# Minibinder mutations against ester cyclase

The target is ester cyclase: MRISRFERRGTGMHFEWQDSPAASWLSRNARKVRRSRSSLRLSNCIHPPEKRNATVIRGNMDAESGWEPRRGAFRVPKALAEGGGDSMSVEENLRVIEAAQKALNDRDLDRFETLHLNSVVQRDPQNPQGIKGPKAIRASLTPFLKAFPDIRLVTETQFGAGDWVTQLGHMRGTNTGPLEMPGGPTIPATNKSVRMPVALIAKLEGGKFAEINLYFDQAGLMTQLGLTPQGPPQRKP

The starting binder is: GADAVLADLQRRFREIGSPDYDRLASSLRARDDGDNVVVTGVFRGRPFRLTAPKDATTIFITLMDRLNA

Here is the predicted structure of the unmutated complex.
Amino acid sequence: MRISRFERRGTGMHFEWQDSPAASWLSRNARKVRRSRSSLRLSNCIHPPEKRNATVIRGNMDAESGWEPRRGAFRVPKALAEGGGDSMSVEENLRVIEAAQKALNDRDLDRFETLHLNSVVQRDPQNPQGIKGPKAIRASLTPFLKAFPDIRLVTETQFGAGDWVTQLGHMRGTNTGPLEMPGGPTIPATNKSVRMPVALIAKLEGGKFAEINLYFDQAGLMTQLGLTPQGPPQRKP
Amino acid sequence: GADAVLADLQRRFREIGSPDYDRLASSLRARDDGDNVVVTGVFRGRPFRLTAPKDATTIFITLMDRLNA
């Protein structure tokens, strides 16, 4: 009589808490008290989420009649032609950023590292001066993973041009771990859920990250966590 | 086998770097069950069990979703 609301029926997966029967009963009834009106939702499928699936990325360029290099200077730069450096198509580069996002979401950090050149540099709001190297970039994830152990990155739109790719999306998760701030106090978990827009702009060389620029609003994140400066009013002497 | 899945899961949870997940990793046990593996552990004082195919990545994702639901 457990809840058998399985998450993936037919996949052979079955999860259950092994709480004692008494604890399980109390947990169910405590929620009932809290949501005596919860049956108000038309929880039936109003709408299956539309399949917004995939990445139908082609950029919103209007040149549907075919690609014409309008700027004659858009020919392959000599450096690219001479480099012979494994110049990948935009589609191949987009697959690399997809693989990196998947590796992060899967917590396969060994795989995540392999997608970066040893000389990679990442700039982000917490490291505006740049972090160098795959191991340092991996280490920079630790505060986020501690604070949001369930963090998941979701792509909404992506596109590329030349060796550059852009991925627009958001991070979502619940702050169930401590927030460690450089030079500041450790803040206890707030248990608030967040959805933070994220933009990634990266250059790839040979199918690996060479430069990463990551953008997100740290102040907005703090606001969602309830940690905004709307704290106590200014003191009056 | 189960041992390889267990080691992989423990490594992933320990890489999070949080005491809750370090304790979770240390509490994990796994045993073979035919083509599946049965993984047990304790998260924040609550014991659990997951039966799943032997794919450490899928098991890790599922545990993260269920343990933090």

All structures and outcomes here are computed, and no statement about binding has been checked by experiment.

## 1. F48Y/R49Y/A52M

In the binder's third strand, Phe48 lies against target Phe15 and Trp17, Arg49 pairs backbones with target Glu16, and Ala52 touches target Met13. The mutant is predicted to bind worse, so the starting design remains the template. No reliable pose emerges; the new rings and longer methionine may hinder strand pairing.

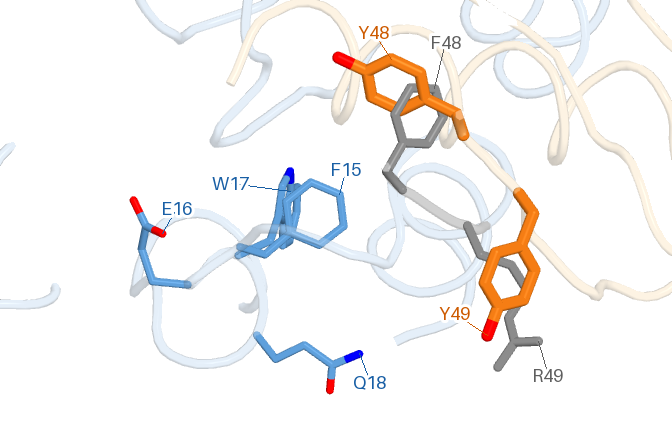
R49Y and F48Y beside target Phe15, Glu16, Trp17 and Gln18, with old side chains gray, new ones orange and the target blue. Throughout, dashed lines are the polar contacts of just the one model drawn; the text counts only contacts that most of the models share.

## 2. F43H/F48Y/P53V

The binder's Phe43, in strand 2, grazes target Trp17, Phe48 covers target Phe15 and Trp17, and Pro53 brushes the target's Thr11–Met13 loop. Predicted affinity falls. The placement is again uncertain, and the shared F48Y suggests, without proving, that a hydroxyl is unwelcome on this aromatic patch.

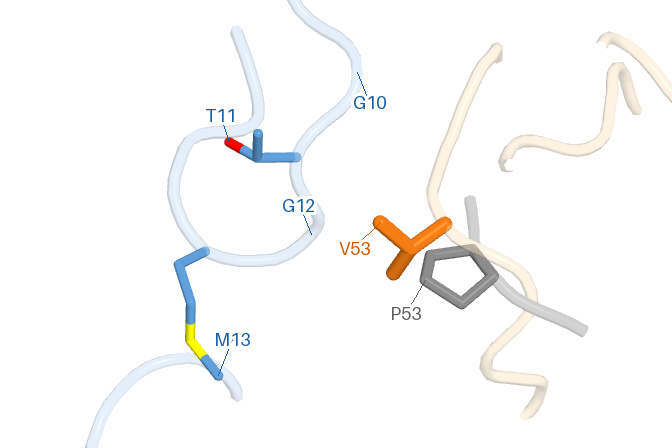
P53V near target Thr11, Gly12 and Met13.

## 3. I61Q/T62H

On binder helix 3, Ile61 hardly reaches target Arg152, while Thr62 rests on target Met13. The modelled interface improves, and this mutant becomes the template. In a shifted pose, His62 keeps the Met13 contact, and Gln61 hydrogen-bonds to target Asp106, Arg152 and the Asn105 backbone. An amide can both donate and accept hydrogen bonds, which probably suits this polar site better than isoleucine does.

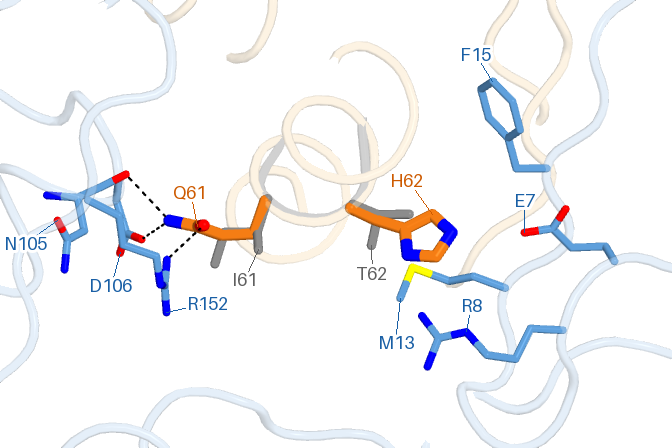
I61Q and T62H with target Met13, Asn105, Asp106 and Arg152.

## 4. E15A/T57N/R66A

Glu15 of binder helix 1 touches target Leu109 and forms a salt bridge with Arg138, but sits near the like-charged Asp110. In helix 3, Thr57 meets target Asp106 and Arg66 meets target Phe15.

The combination is predicted to be advantageous and is carried forward. Ala15 and Asn57 retain the Leu109 and Asp106 contacts, while Ala66 keeps Phe15 and adds target Phe6, which the binder's His62 and Asp65 now reach too. Relief of charge repulsion and closer seating of helix 3 may both contribute.

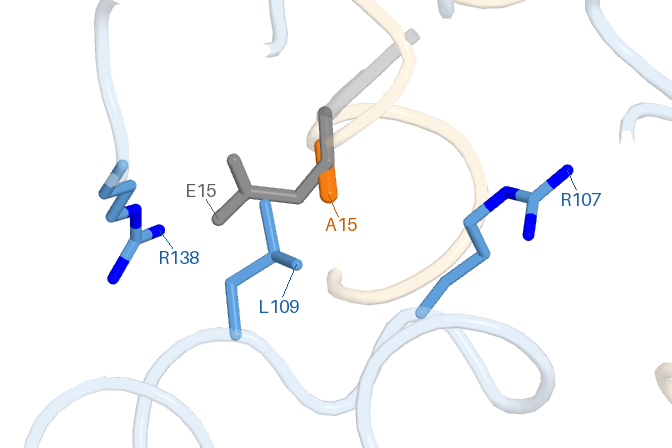
E15A beside target Arg107, Leu109 and Arg138.

## 5. A66H/N68D

The binder's Ala66 sits against target Phe6 and Phe15; Asn68 has no lasting partner. Predicted affinity drops sharply. His66 touches only Phe15, and Asp68 lands beside target Asp150, so crowding and repulsion between carboxylates are both plausible causes.

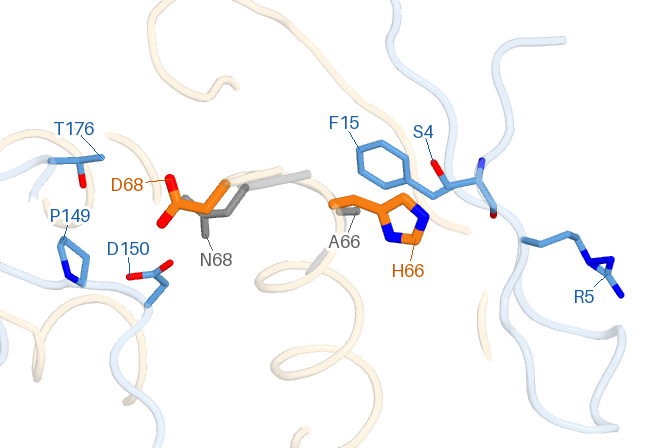
A66H and N68D with target Phe15, Pro149 and Asp150.

## 6. R46V/F48R

Binder Arg46 lies along target Trp17 and forms a salt bridge with Asp19, next to the aromatic contacts of binder Phe48. The modelled interface deteriorates badly. Val46 finds no partner, Arg48 keeps Trp17 but loses Phe15, and the pose moves, breaking the backbone bond from binder Pro47 to target Gln18. Losing both an ion pair and ring packing probably loosens the strand.

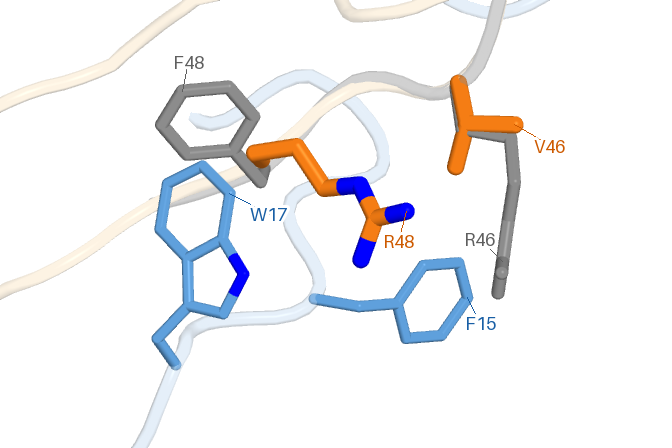
F48R and R46V near target Phe15 and Trp17.

## 7. R46H/F60M

Binder Arg46 engages target Trp17 and Asp19, and Phe60 in helix 3 spans target Asp106 and Arg107. This mutant is predicted to bind worse. His46 stays on Trp17 but offers Asp19 a hydrogen bond in place of the salt bridge, and Met60 touches only Arg107. Each seems a weaker substitute.

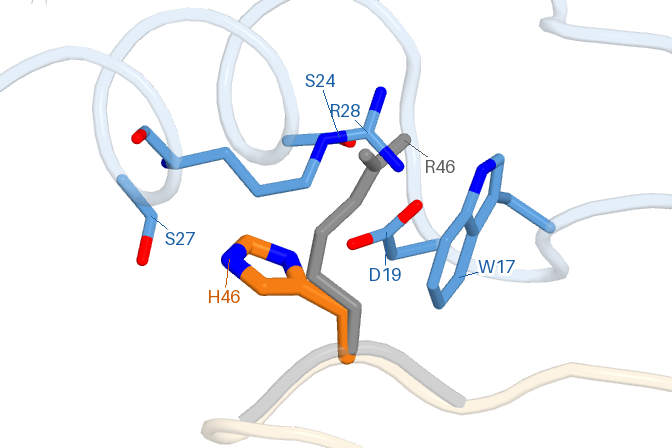
R46H beside target Trp17 and Asp19.

## 8. R12E/R49Y

Arg12 in binder helix 1 hydrogen-bonds to the target's Asp106 backbone and touches Arg107. Binder Arg49 now has a salt bridge to target Glu16 as well as the backbone pairing. The pair is predicted to be severely damaging. No dependable pose is found, perhaps because both positive charges are removed from acidic surroundings.

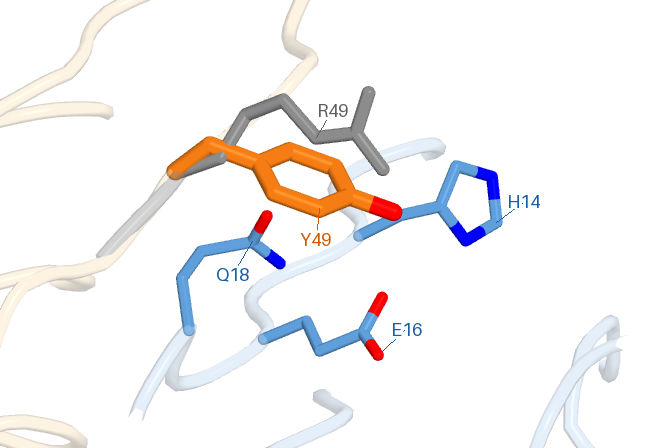
R49Y with target His14, Glu16 and Gln18.

## 9. A66D/L67Y

Near the end of binder helix 3, Ala66 contacts target Phe6 and Phe15, and Leu67 contacts target Phe15 and Trp17. Predicted binding is much weaker. Tyr67 keeps both partners, but Asp66 loses Phe6, and binder Gln61 lets go of the target's Asn105 backbone. A carboxylate against an aromatic surface is probably costly to desolvate.

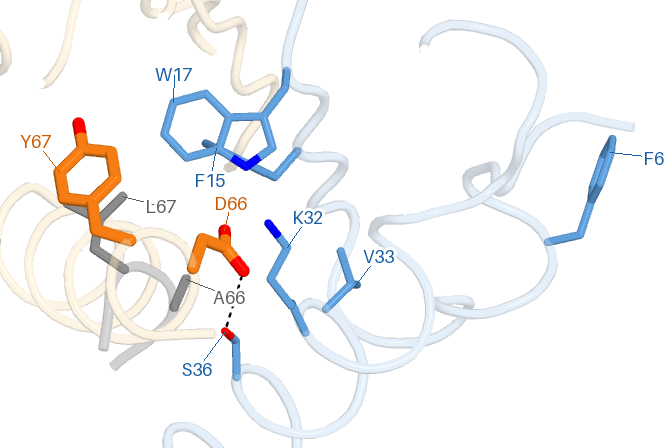
A66D and L67Y among target Phe6, Phe15 and Trp17.

## 10. F43V/R44H/T58V

In the template, binder Phe43 touches target Trp17, loop residue Arg44 skims target Thr176, and Thr58 leans on target Met13. The modelled interface suffers a large decline. Both valines keep their partners and His44 has none, while binder Leu67 slips off target Phe15. These modest changes do not readily explain so large a loss.

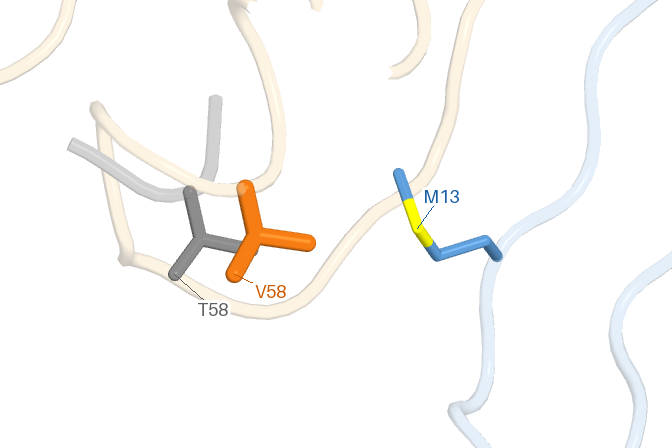
T58V next to target Met13.

## 11. R49H/M64V

Binder Arg49 contacts target Glu16 and Gln18, and Met64 in helix 3 lies over target Pro149 and Asp150. Predicted affinity falls steeply. His49 preserves the backbone pairing without the salt bridge, but the binder shifts: Val64 meets target Leu227–Pro229 and helix 1 leaves its usual partners. Short, branched valine may be unable to fill methionine's place.

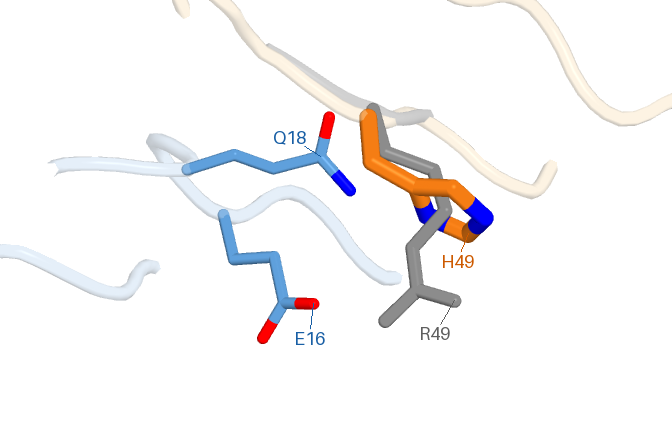
R49H beside target Glu16 and Gln18.

## 12. R12Y/R46W

These binder arginines hold separate sites, Arg12 at target Asp106 and Arg107, and Arg46 at target Trp17 and Asp19. The mutant is predicted to bind far worse. It has no trustworthy pose, possibly because neutral rings cannot replace arginine's charge and reach.

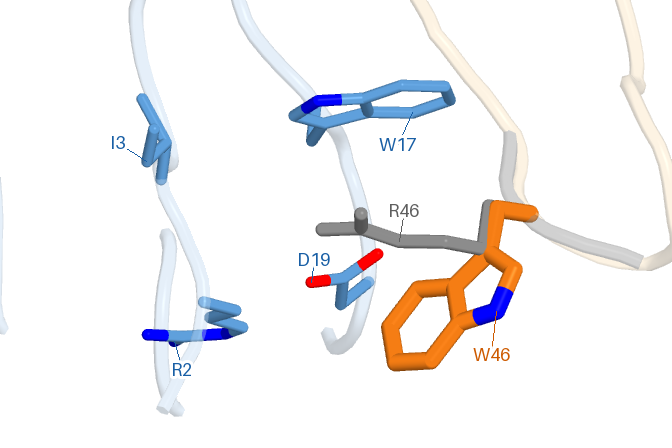
R46W near target Trp17 and Asp19.

## 13. R49A/D65F

Each binder residue forms a salt bridge, Arg49 with target Glu16 and Asp65 with target Arg8. Asp65 also touches target Phe6. The modelled interface deteriorates greatly. Ala49 still pairs backbones with Glu16, but both bridges are gone and Phe65 meets target Asn44 and Cys45 in an altered pose. The new ring may draw helix 3 away, since binder Asn57 and Phe60 lose target Asp106.

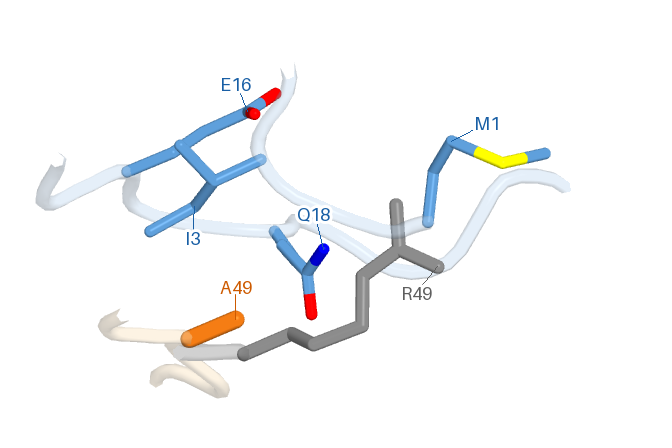
R49A with target Glu16 and Gln18.

## 14. A15G/F48W/L63M

Binder Ala15 touches target Leu109, Phe48 covers target Phe15 and Trp17, and Leu63 in helix 3 also meets Phe15. Together the mutations are predicted to be highly damaging. Trp48 keeps both aromatic partners, but Gly15 scarcely reaches Leu109 and Met63 makes no stable contact. Thinner hydrophobic packing is a likely cause, and glycine may also weaken helix 1.

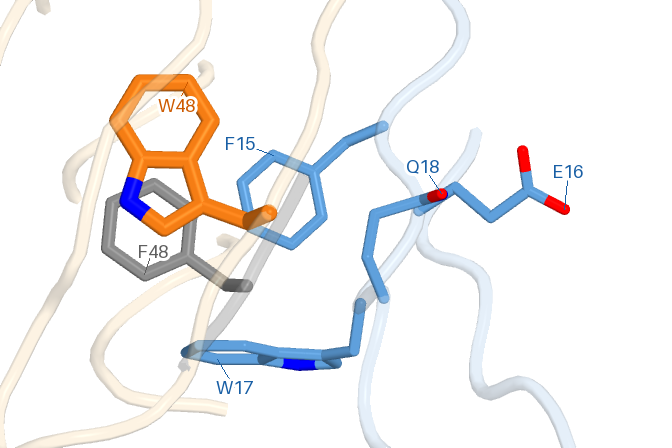
F48W against target Phe15 and Trp17.

## 15. I16Y/T51Q/N57H

Ile16 of binder helix 1 rests on target Pro149, Thr51 pairs backbones with target His14, and Asn57 touches target Asp106. Predicted affinity is much lower. Tyr16 gains hydrogen bonds to target Arg107 and the Pro149 backbone, and Gln51 keeps the pairing. However, His57 nearly leaves Asp106, and binder Gln61 and Met64 lose target Asn105 and Asp150 respectively, so the new bulk may unseat helix 3.

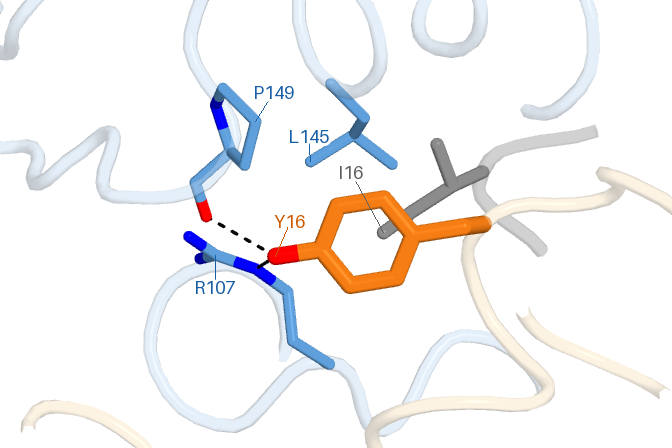
I16Y among target Arg107, Leu145 and Pro149.

## 16. D8E/H62L

Asp8 in binder helix 1 has no regular partner, whereas His62 touches target Phe6, Glu7, Arg8 and Met13. The mutant is predicted to bind better and becomes the template.

Leu62 contacts only Phe6, and Glu8 sits near the like-charged target Asp108, with which binder Arg12 gains a salt bridge. That bridge and leucine's nonpolar fit may help, though the contacts explain the gain only partly. Binder Asp65 loses target Phe6 and Arg8, so those contacts appear dispensable.

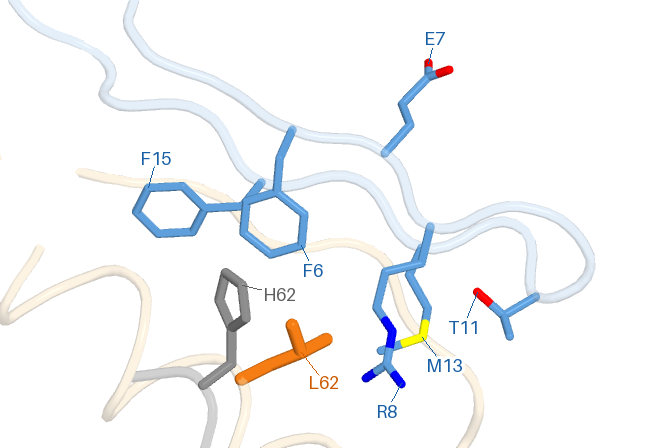
H62L with target Phe6, Glu7, Arg8 and Met13.

## 17. R12P/A66P

Binder Arg12 now engages target Asp106, Arg107 and Asp108, and Ala66 touches target Phe15. The modelled interface becomes far poorer. Pro66 stays on Phe15, but the binder moves, bringing Pro12 against target Phe159. Proline lacks a backbone NH and may distort both helices, besides removing arginine's polar contacts.

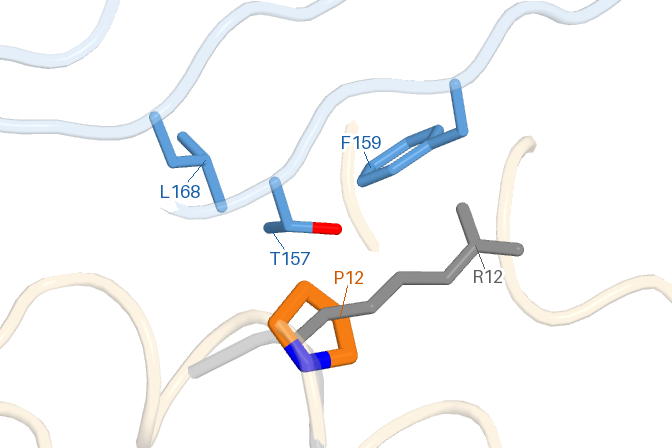
R12P near target Thr157, Phe159 and Leu168.

## 18. R49F/F60L

Binder Arg49 pairs backbones with target Glu16 and touches Gln18, while Phe60 lies across target Asp106 and Arg107. Predicted affinity falls heavily. As with tyrosine at position 49, no convincing pose results. A large hydrophobic ring may suit those polar neighbours poorly, though reduced packing by Leu60 could also matter.

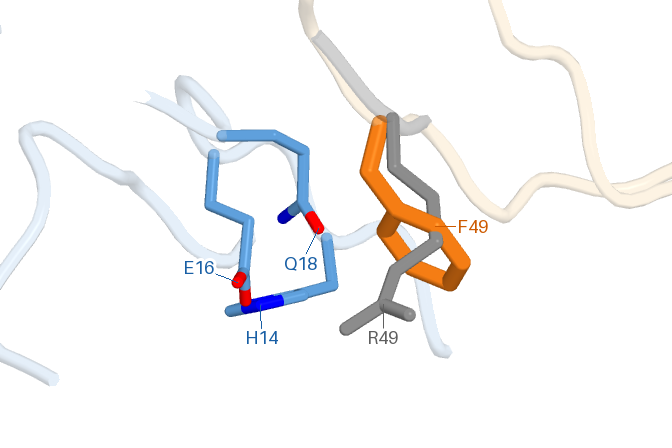
R49F beside target His14, Glu16 and Gln18.

## The best design and what the target favors

The best design is mutant 16, which carries D8E/E15A/T57N/I61Q/T62L/R66A relative to the start. It has a confidently modelled interface and is predicted to bind far better than the starting binder.

Its sequence is: GADAVLAELQRRFRAIGSPDYDRLASSLRARDDGDNVVVTGVFRGRPFRLTAPKDANTIFQLLMDALNA

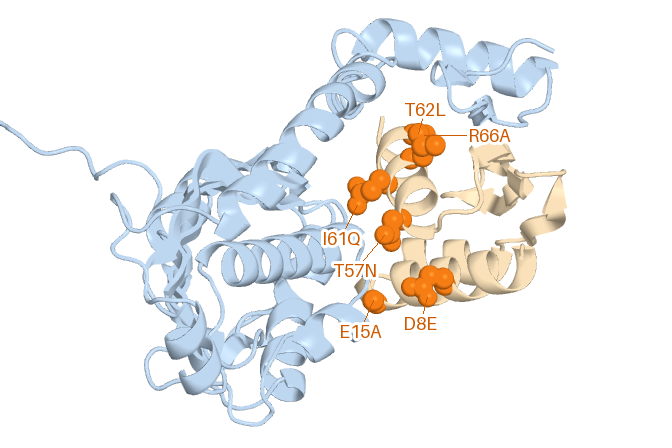
The whole final complex, with the target pale blue, the binder pale orange and side chains that differ from the start as orange spheres.

Mutations always came in groups, so preferences at single positions are inferences. The predictions favor a binder strand that pairs with target His14, Glu16 and Gln18 through the backbones of Thr51, Arg49 and Pro47. Beside it, target Phe15 and Trp17 want nonpolar cover from binder Phe43, Phe48, Leu50, Leu63, Leu67 and a small Ala66, with Leu62 on target Phe6.

At the target's Asn105–Asp108 stretch, the models favor the binder's Arg12 for charge and hydrogen bonding, amides at 57 and 61, and the broad ring of Phe60. Binder Arg46 complements target Asp19, while Ala15, Ile16 and Met64 pack against target Leu109, Pro149 and Asp150 respectively.

The predictions disfavor replacing binder Arg12, Arg46, Phe48 or Arg49, putting charge against the aromatic patch, adding an acid beside target Asp150, and placing proline or glycine in the contact helices. Extra contacts in one place do not ensure a better modelled interface when helix 3 loses its hold elsewhere.